# Reading the interface between a minibinder and a Maricaulis UPF0235 protein

The starting design is a 91-residue helical minibinder that rests its first and fourth helices against a surface made mostly of loops. That surface belongs to UPF0235 protein JJ873_06270 from Maricaulis sp.

Target sequence: MFETGSGQLDVRVRVTPKSAADSVEGLHVGADGKSALALRVRALPDKGKANKAVIALFADWARCAKRDIDVVRGATARIKTLRVSGSADQLTRIRQQLEALTHER

Starting binder: SEVFQILYNIVDAVQEQNFEEGLRLAERLYREIRRLGYSYAVRRTARRLVYYLYLYVRRSRRGGSAVELEAIEDAVWNYISFAFYELKKAQ

Predicted structure:
Amino acid sequence: MFETGSGQLDVRVRVTPKSAADSVEGLHVGADGKSALALRVRALPDKGKANKAVIALFADWARCAKRDIDVVRGATARIKTLRVSGSADQLTRIRQQLEALTHER
Amino acid sequence: SEVFQILYNIVDAVQEQNFEEGLRLAERLYREIRRLGYSYAVRRTARRLVYYLYLYVRRSRRGGSAVELEAIEDAVWNYISFAFYELKKAQ
Repeated sequence: MFETGSGQLDVRVRVTPKSAADSVEGLHVGADGKSALALRVRALPDKGKANKAVIALFADWARCAKRDIDVVRGATARIKTLRVSGSADQLTRIRQQLEALTHER
Repeated sequence: SEVFQILYNIVDAVQEQNFEEGLRLAERLYREIRRLGYSYAVRRTARRLVYYLYLYVRRSRRGGSAVELEAIEDAVWNYISFAFYELKKAQ
């Protein structure tokens, strides 16, 4: 679901566009056993609108700035990688929030 | 317009996991794109969307693995996104 680098955290997300609401749905585990953070967005699957909505939703959930989030892989794909830049303390908090989803329920 | 409405309906069908309906709508989209004289890039994108929806339906009927079907569904979503992009550019 995520990988840590120096000053950055890469987060794998799975995006469902054209939904009734913008919401973080928790952990999705694919058939290949790989996990991703499941996101629903109202935005159409137009890459510009969808990516902007994904950044905004993740920023709100993770309590970080939109400007610190980039889509570094999967701009037109359902599976995307978000790169979050921040201080070590911020990234540790966000990582812990993601790890909490990997515990059951 | 009508091509965007068909594309919206494809999104709805695929979200509901109704890939047979998605395929029928994609075939209609491709026919309308050809009839209306869109560029090769737009026609190619629509044809690829039809191809991957057809592939999903075929593999689902023949007992394709969950891994295989997920990969095909991801390709469907990728070409839906390309179709929105190409049709918006063509306006």

On the binder's helix 1, Tyr8, Val11, Asp12 and Gln15 meet the target around Pro17, Lys18, Leu44 and Pro45. Helix 4 runs from Val67 and Glu70 at target Ala31, past target Arg78 and Thr76, to Phe84 and Lys88 at target Asp46.

Every structure and every shift in binding described here comes from prediction, with nothing measured. All edits are on the binder, and each candidate is compared with its parent, the best design up to that point.

## Helix 4 along the target's loops

The first candidate changes valine 67 to phenylalanine, aspartate 74 to leucine, asparagine 78 to alanine and phenylalanine 84 to glutamate. In the parent, Val67 touches target Ala31, Asp74 grazes target Arg78 and Ile79, Asn78 hydrogen-bonds to target Thr76, and Phe84 lies against target Pro45 and Asp46. The combination underperforms in silico and cannot be placed reliably. A carboxylate beside the target's Asp46 is a plausible liability, but any of the edits could contribute.

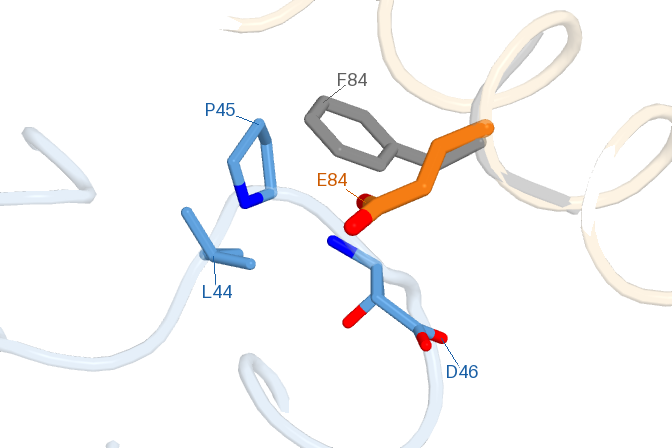
Phenylalanine 84 to glutamate, overlaid on the parent's pose, with the old side chain gray, the new one orange and target Leu44, Pro45 and Asp46 blue. Throughout, dashed lines are the polar contacts of just the one model drawn; the discussion ignores those that don't recur across predictions.

Next is serine 81 to alanine. The serine hydrogen-bonds to the backbone of target Pro45 and nestles against target Thr76. The modelled interaction gets weaker, and no dependable binding arrangement emerges. Alanine is serine without its hydroxyl, so the missing hydrogen bond is the likely cause.

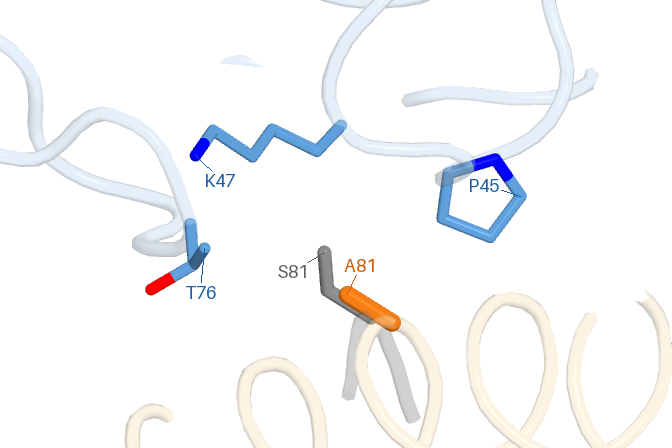
Serine 81 to alanine, beside target Pro45, Lys47 and Thr76.

Another candidate combines glutamate 70 to arginine, phenylalanine 82 to isoleucine, phenylalanine 84 to leucine and lysine 88 to valine. Glu70 sits against target Gly30 and Ala31, bonding to the latter's backbone. Phe82 touches target Thr76, Phe84 covers target Pro45 and Asp46, and Lys88 forms a salt bridge with that aspartate. This set underperforms in silico, with its placement uncertain. It reverses a charge, drops a salt bridge partner and removes aromatic surface, and these effects cannot be separated.

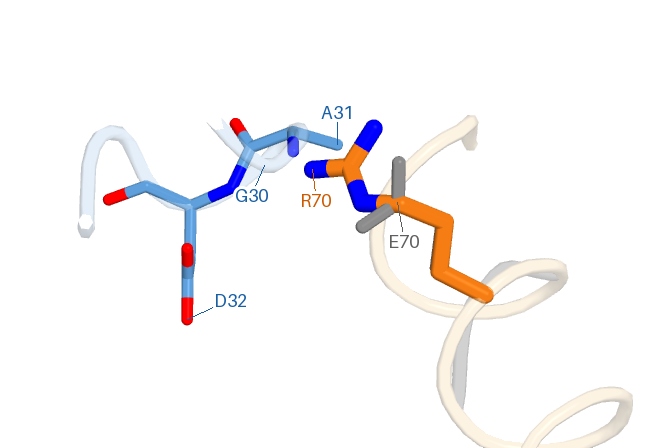
Glutamate 70 to arginine, overlaid on the parent's pose near target Gly30, Ala31 and Asp32.

## Both helices, around target Lys18, Leu44 and Asp46

Here the edits are tyrosine 8 to alanine, aspartate 12 to glycine, glutamate 70 to asparagine and aspartate 74 to histidine. Tyr8 leans on target Leu44 and Asp12 pairs with target Lys18, while Glu70 meets target Gly30 and Ala31 and Asp74 brushes target Arg78 and Ile79. The result is a weaker modelled interaction with no settled pose. Losing the salt bridge could matter, as could glycine's tendency to loosen a helix, though neither is tested alone.

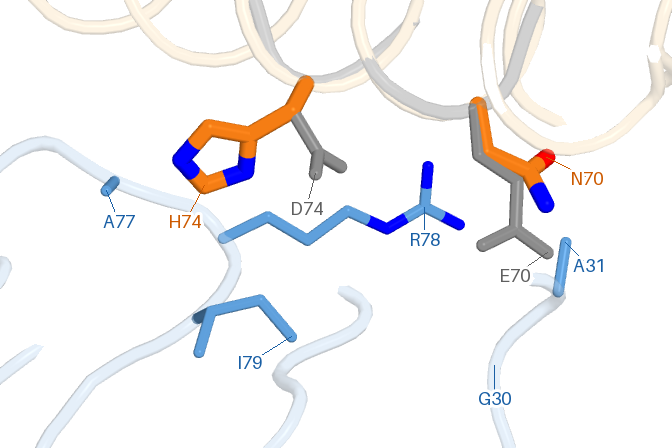
Glutamate 70 to asparagine and aspartate 74 to histidine, overlaid on the parent's pose near target Gly30, Ala31, Arg78 and Ile79.

The following candidate takes tyrosine 8 to phenylalanine, aspartate 12 to glutamate, valine 67 to alanine and phenylalanine 82 to leucine. The original residues contact the target's Leu44, Lys18, Ala31 and Thr76, respectively. It underperforms the parent in silico, and its contacts are too uncertain to read. Each edit roughly preserves chemical character, which suggests that size and shape matter somewhere among these positions.

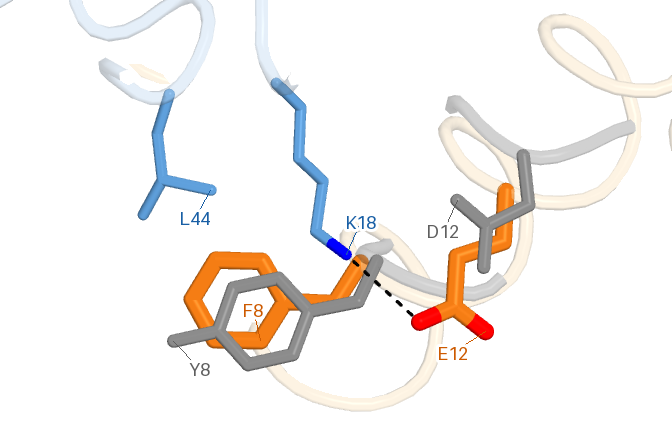
Tyrosine 8 to phenylalanine and aspartate 12 to glutamate, with target Lys18 and Leu44.

Tyrosine 8 to phenylalanine also appears alongside serine 81 to glutamine, phenylalanine 82 to glutamate and lysine 88 to leucine. In the parent, Tyr8 meets target Leu44, Ser81 bonds to target Pro45, Phe82 touches target Thr76 and Lys88 pairs with target Asp46. The modelled interaction weakens, leaving no trustworthy pose. Glutamine may be too long for the serine's niche, and leucine cannot form a salt bridge, but the blame cannot be assigned.

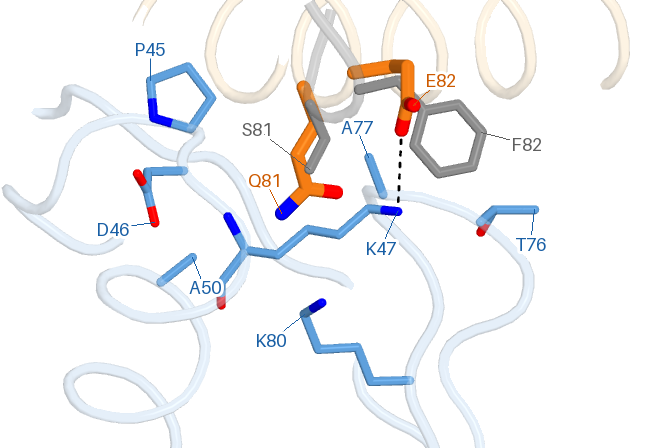
Serine 81 to glutamine and phenylalanine 82 to glutamate, near target Pro45, Asp46, Lys47 and Thr76.

Now take tyrosine 8 to asparagine alone, replacing the ring that rests on target Leu44. This candidate outperforms the parent in silico. Asn8 hydrogen-bonds to target Lys18 through both its backbone and its side chain, so a small polar residue facing the lysine seems to suit this spot better than a ring facing the leucine. The edit is carried forward.

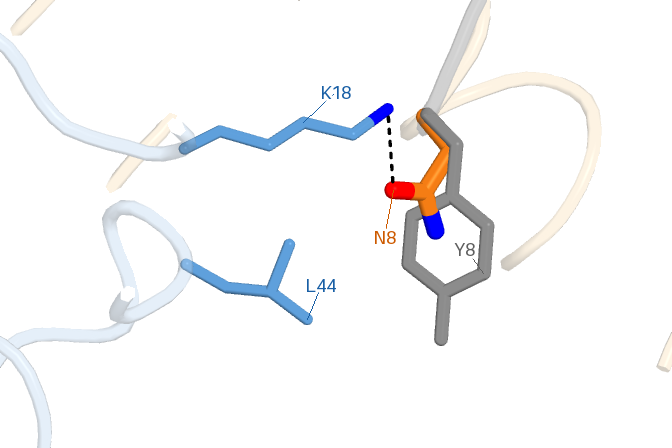
Tyrosine 8 to asparagine, with target Lys18 and Leu44.

On that new parent comes lysine 88 to arginine. The lysine lies against target Asp46 in a salt bridge, close to the like charge of target Lys49. The modelled interaction gets stronger, and Arg88 joins Asn8 in the parent. Its contacts are the same as lysine's, so they do not explain the gain, although arginine's broad guanidinium group may engage the carboxylate more favorably.

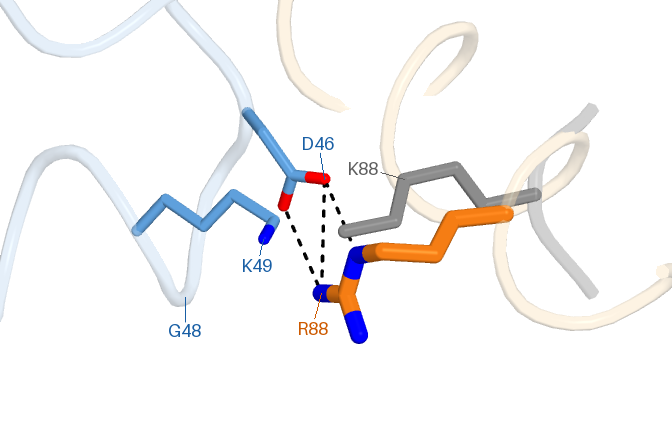
Lysine 88 to arginine, near target Asp46, Gly48 and Lys49.

Asparagine 8 to tyrosine then puts the original ring in place of the residue bonded to target Lys18. The candidate underperforms in silico by a wide margin. Tyr8 returns to target Leu44 and gives up the hydrogen bonds, supporting the preference for asparagine with Arg88 present too.

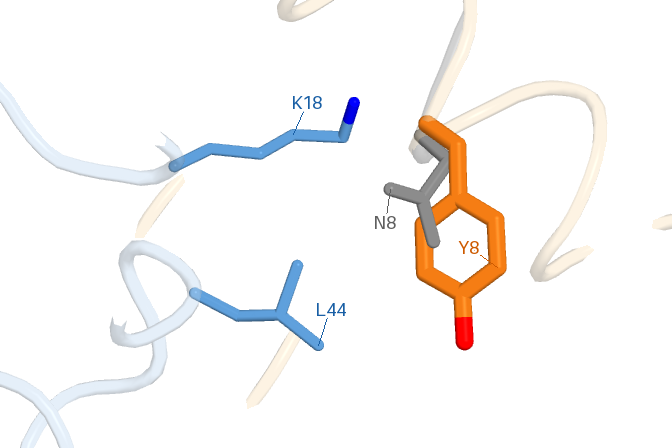
Asparagine 8 to tyrosine, with target Lys18 and Leu44.

## Helix 2 and the contact face of helix 1

Glutamate 21 to arginine reverses a charge on helix 2, where the glutamate has no lasting contact with the target. The modelled interaction is essentially unchanged. Arginine finds no steady partner either, which probably explains the indifference, and the parent keeps Glu21.

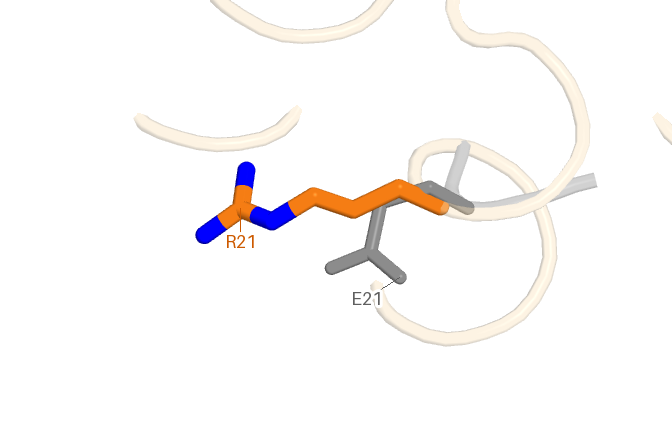
Glutamate 21 to arginine, with no target residue near enough to draw.

Glutamine 15 to aspartate alters a helix 1 residue that hydrogen-bonds to the backbone of target Pro17. The modelled interaction becomes much weaker, and the binder has no convincing placement. An amide can donate a hydrogen bond to a backbone carbonyl, whereas a charged aspartate cannot, so the loss of a donor is a likely reason.

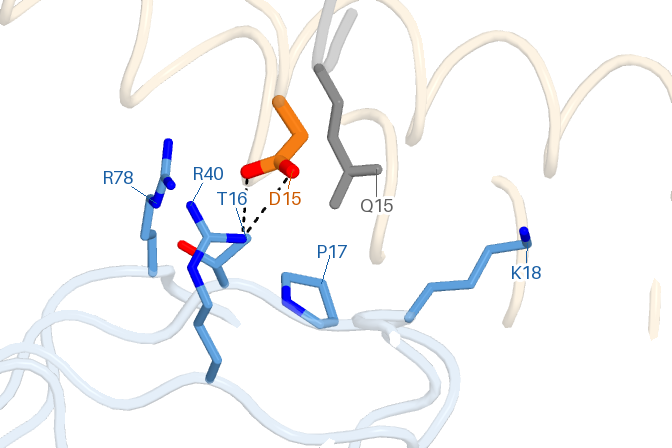
Glutamine 15 to aspartate, among target Thr16, Pro17, Lys18, Arg40 and Arg78.

Valine 11 to isoleucine adds a carbon to a side chain tucked against target Lys18 and Pro45. In silico, it underperforms heavily. Ile11 keeps those neighbors, but other contacts shift. Binder Gln15, Glu70 and Asp74 gain polar links to target Lys18, His28 and Arg14, respectively. Meanwhile Glu73 loses its close fit against target Arg78, Asn78 its bond to target Thr76, and Ser81 a bond the parent makes to the backbone of target Lys47. The extra bulk may nudge the whole binder into a poorer seat.

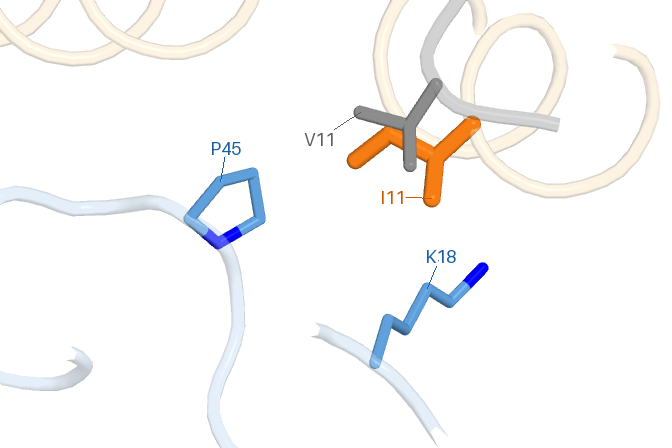
Valine 11 to isoleucine, against target Lys18 and Pro45.

## The middle and ends of helix 4

Serine 81 to aspartate replaces the hydroxyl that, in this parent, bonds to the backbone at target Pro45 and Lys47, beside target Thr76. The modelled interaction weakens sharply, with no reliable pose. A larger, negative group probably fits badly against backbone carbonyls, to which it can offer no hydrogen.

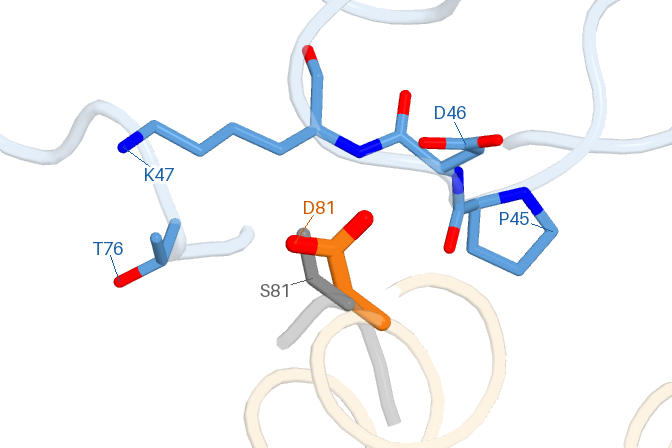
Serine 81 to aspartate, near target Pro45, Asp46, Lys47 and Thr76.

Valine 67 to alanine, this time alone, trims the side chain resting on target Ala31. The candidate greatly underperforms in silico, and its position on the target is unresolved. Alanine may be too short to maintain a hydrophobic contact that steadies this end of the helix.

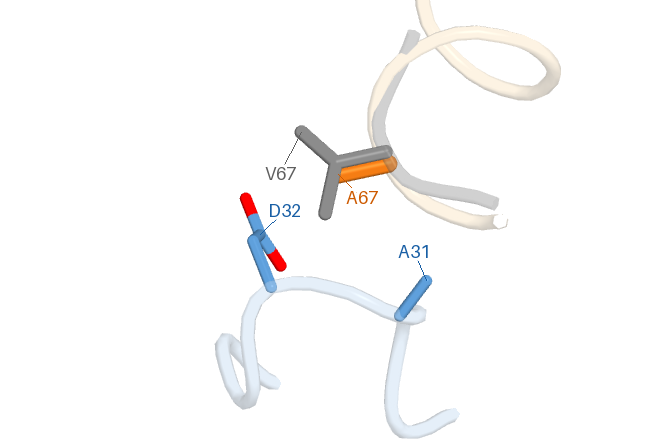
Valine 67 to alanine, beside target Ala31 and Asp32.

Toward the other end, phenylalanine 84 to isoleucine replaces a ring that now spans target Leu44, Pro45 and Asp46. A far weaker modelled interaction follows, without a clear docking arrangement. The shorter, branched side chain presumably cannot cover the loop as a flat ring does.

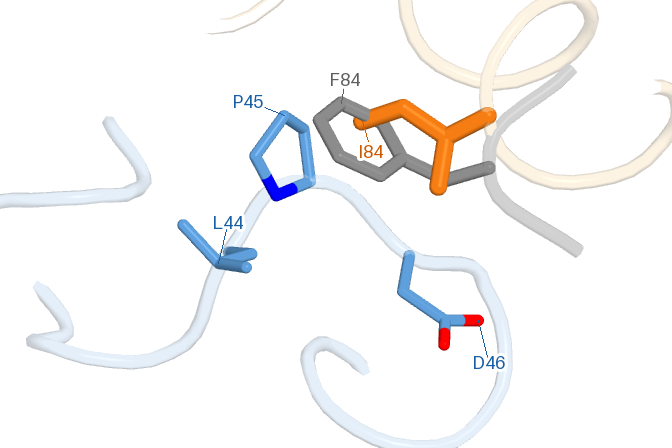
Phenylalanine 84 to isoleucine, with target Leu44, Pro45 and Asp46.

## The target's Pro17 and Lys18, and the binder's periphery

The next candidate carries phenylalanine 4 to histidine, glutamine 15 to asparagine, tyrosine 56 to valine and alanine 66 to proline. Phe4 on helix 1 and Tyr56 on helix 3 have no persistent target contact, Gln15 bonds to the backbone of target Pro17, and Ala66 on helix 4 skims target Ala31. It outperforms the parent in silico, and all four edits are kept.

Asn15 preserves the backbone bond, Pro66 still only skims the target, and His4 and Val56 find no steady partners. Asn8 trades hydrogen bonding for close contact with target Lys18, Glu73 fits less closely against target Arg78, and Ser81 loses its bond to target Lys47. These contacts do not explain the gain, and no single edit can claim it.

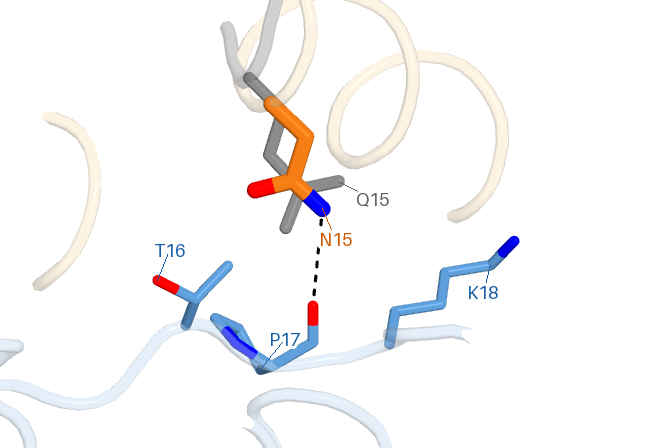
Glutamine 15 to asparagine, beside target Thr16, Pro17 and Lys18.

From this parent, aspartate 12 to glutamate lengthens the side chain that forms a salt bridge with target Lys18. The modelled interaction gets much weaker. The bridge survives, and Ser81 even regains its bond to the backbone of target Lys47, so the contacts leave the drop unexplained. One possibility is that the longer, more flexible side chain costs more to hold in place.

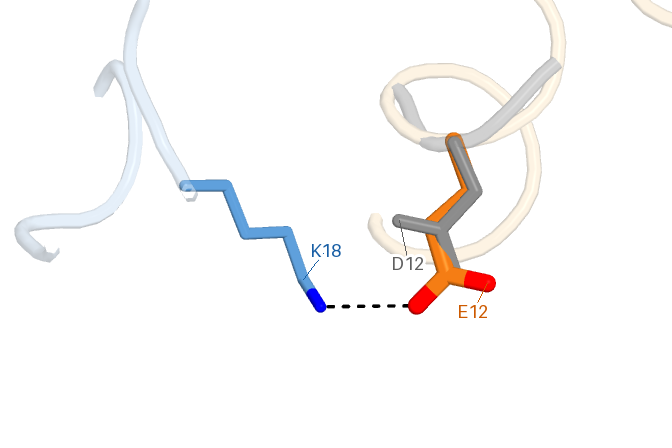
Aspartate 12 to glutamate, with target Lys18.

## Helix 4 at the target's Pro45 and Thr76

Phenylalanine 84 to isoleucine is tried on the current parent as well, where the ring still lies across target Leu44, Pro45 and Asp46. It underperforms by a large margin in silico. Ile84 reaches target Pro45 and Asp46 but misses Leu44, while binder Asn78 gains a bond to the backbone of target Ala77. Reduced coverage of the loop again looks like the cause.

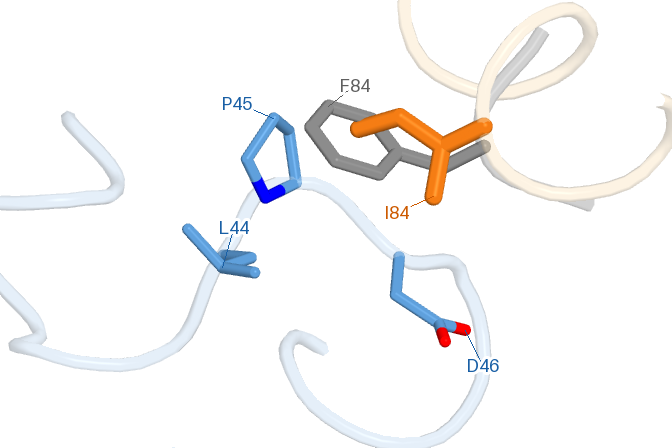
Phenylalanine 84 to isoleucine, against target Leu44, Pro45 and Asp46.

Another candidate brings together aspartate 74 to glutamate, asparagine 78 to methionine, serine 81 to asparagine and phenylalanine 84 to leucine. In the parent, Asp74 forms a salt bridge with target Arg78, Asn78 bonds to target Thr76, Ser81 bonds to target Pro45, and Phe84 covers target Leu44 through Asp46. The modelled interaction is far weaker.

Glu74 keeps the bridge and adds a bond to the backbone of target Arg78. Asn81 keeps the bond to target Pro45 while pressing against target Lys47 and Thr76. However, Met78 hardly reaches target Thr76, and Leu84 touches only target Pro45. Those losses may outweigh the additions, though the edits are not separated here.

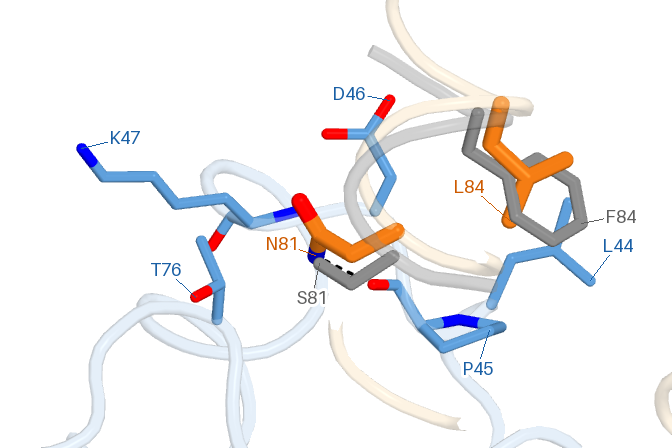
Serine 81 to asparagine and phenylalanine 84 to leucine, near target Leu44, Pro45, Asp46, Lys47 and Thr76.

## What this target wants from a binder

The best design overall differs from the start by His4, Asn8, Asn15, Val56, Pro66 and Arg88. It far outperforms the starting design in silico, and its interface is predicted with confidence.

Final binder: SEVHQILNNIVDAVNEQNFEEGLRLAERLYREIRRLGYSYAVRRTARRLVYYLYLVVRRSRRGGSPVELEAIEDAVWNYISFAFYELRKAQ

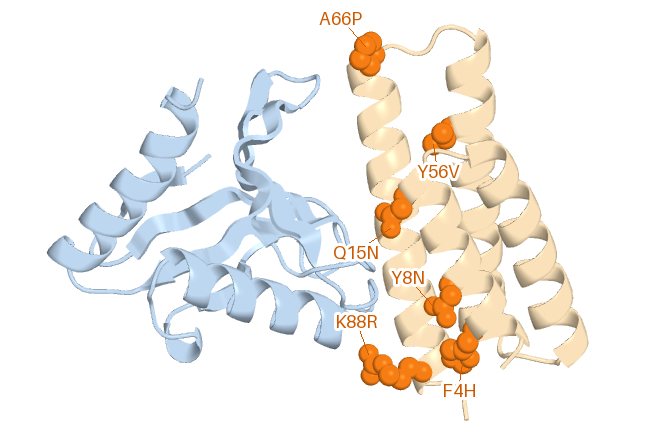
The whole final complex, with the target pale blue, the binder pale orange and the side chains that differ from the start as orange spheres.

On helix 1, the predictions favor compact side chains around the target's Pro17 and Lys18: asparagine over tyrosine at binder position 8, valine at 11, aspartate at 12 and an amide that can donate a hydrogen bond at 15.

On helix 4, they favor valine at 67 against target Ala31, a small hydroxyl at 81 for the backbone of target Pro45, a phenylalanine ring at 84 across that loop, and arginine at 88 for target Asp46. The modelled interface also uses Glu70 at target Ala31, Glu73 and Asp74 at target Arg78, Asn78 at target Thr76, Trp77 against target Pro17, Pro45 and Arg78, and Ile80 against target Pro45. None of that supporting group is edited alone, so its preferences are less certain.

The predictions argue against aspartate at binder positions 15 or 81, alanine at 67 or 81, and swapping the ring at 84 for a branched side chain. They also disfavor extra length at 11 or 12, where a single added carbon sharply weakens predicted binding even though the residue keeps its partners.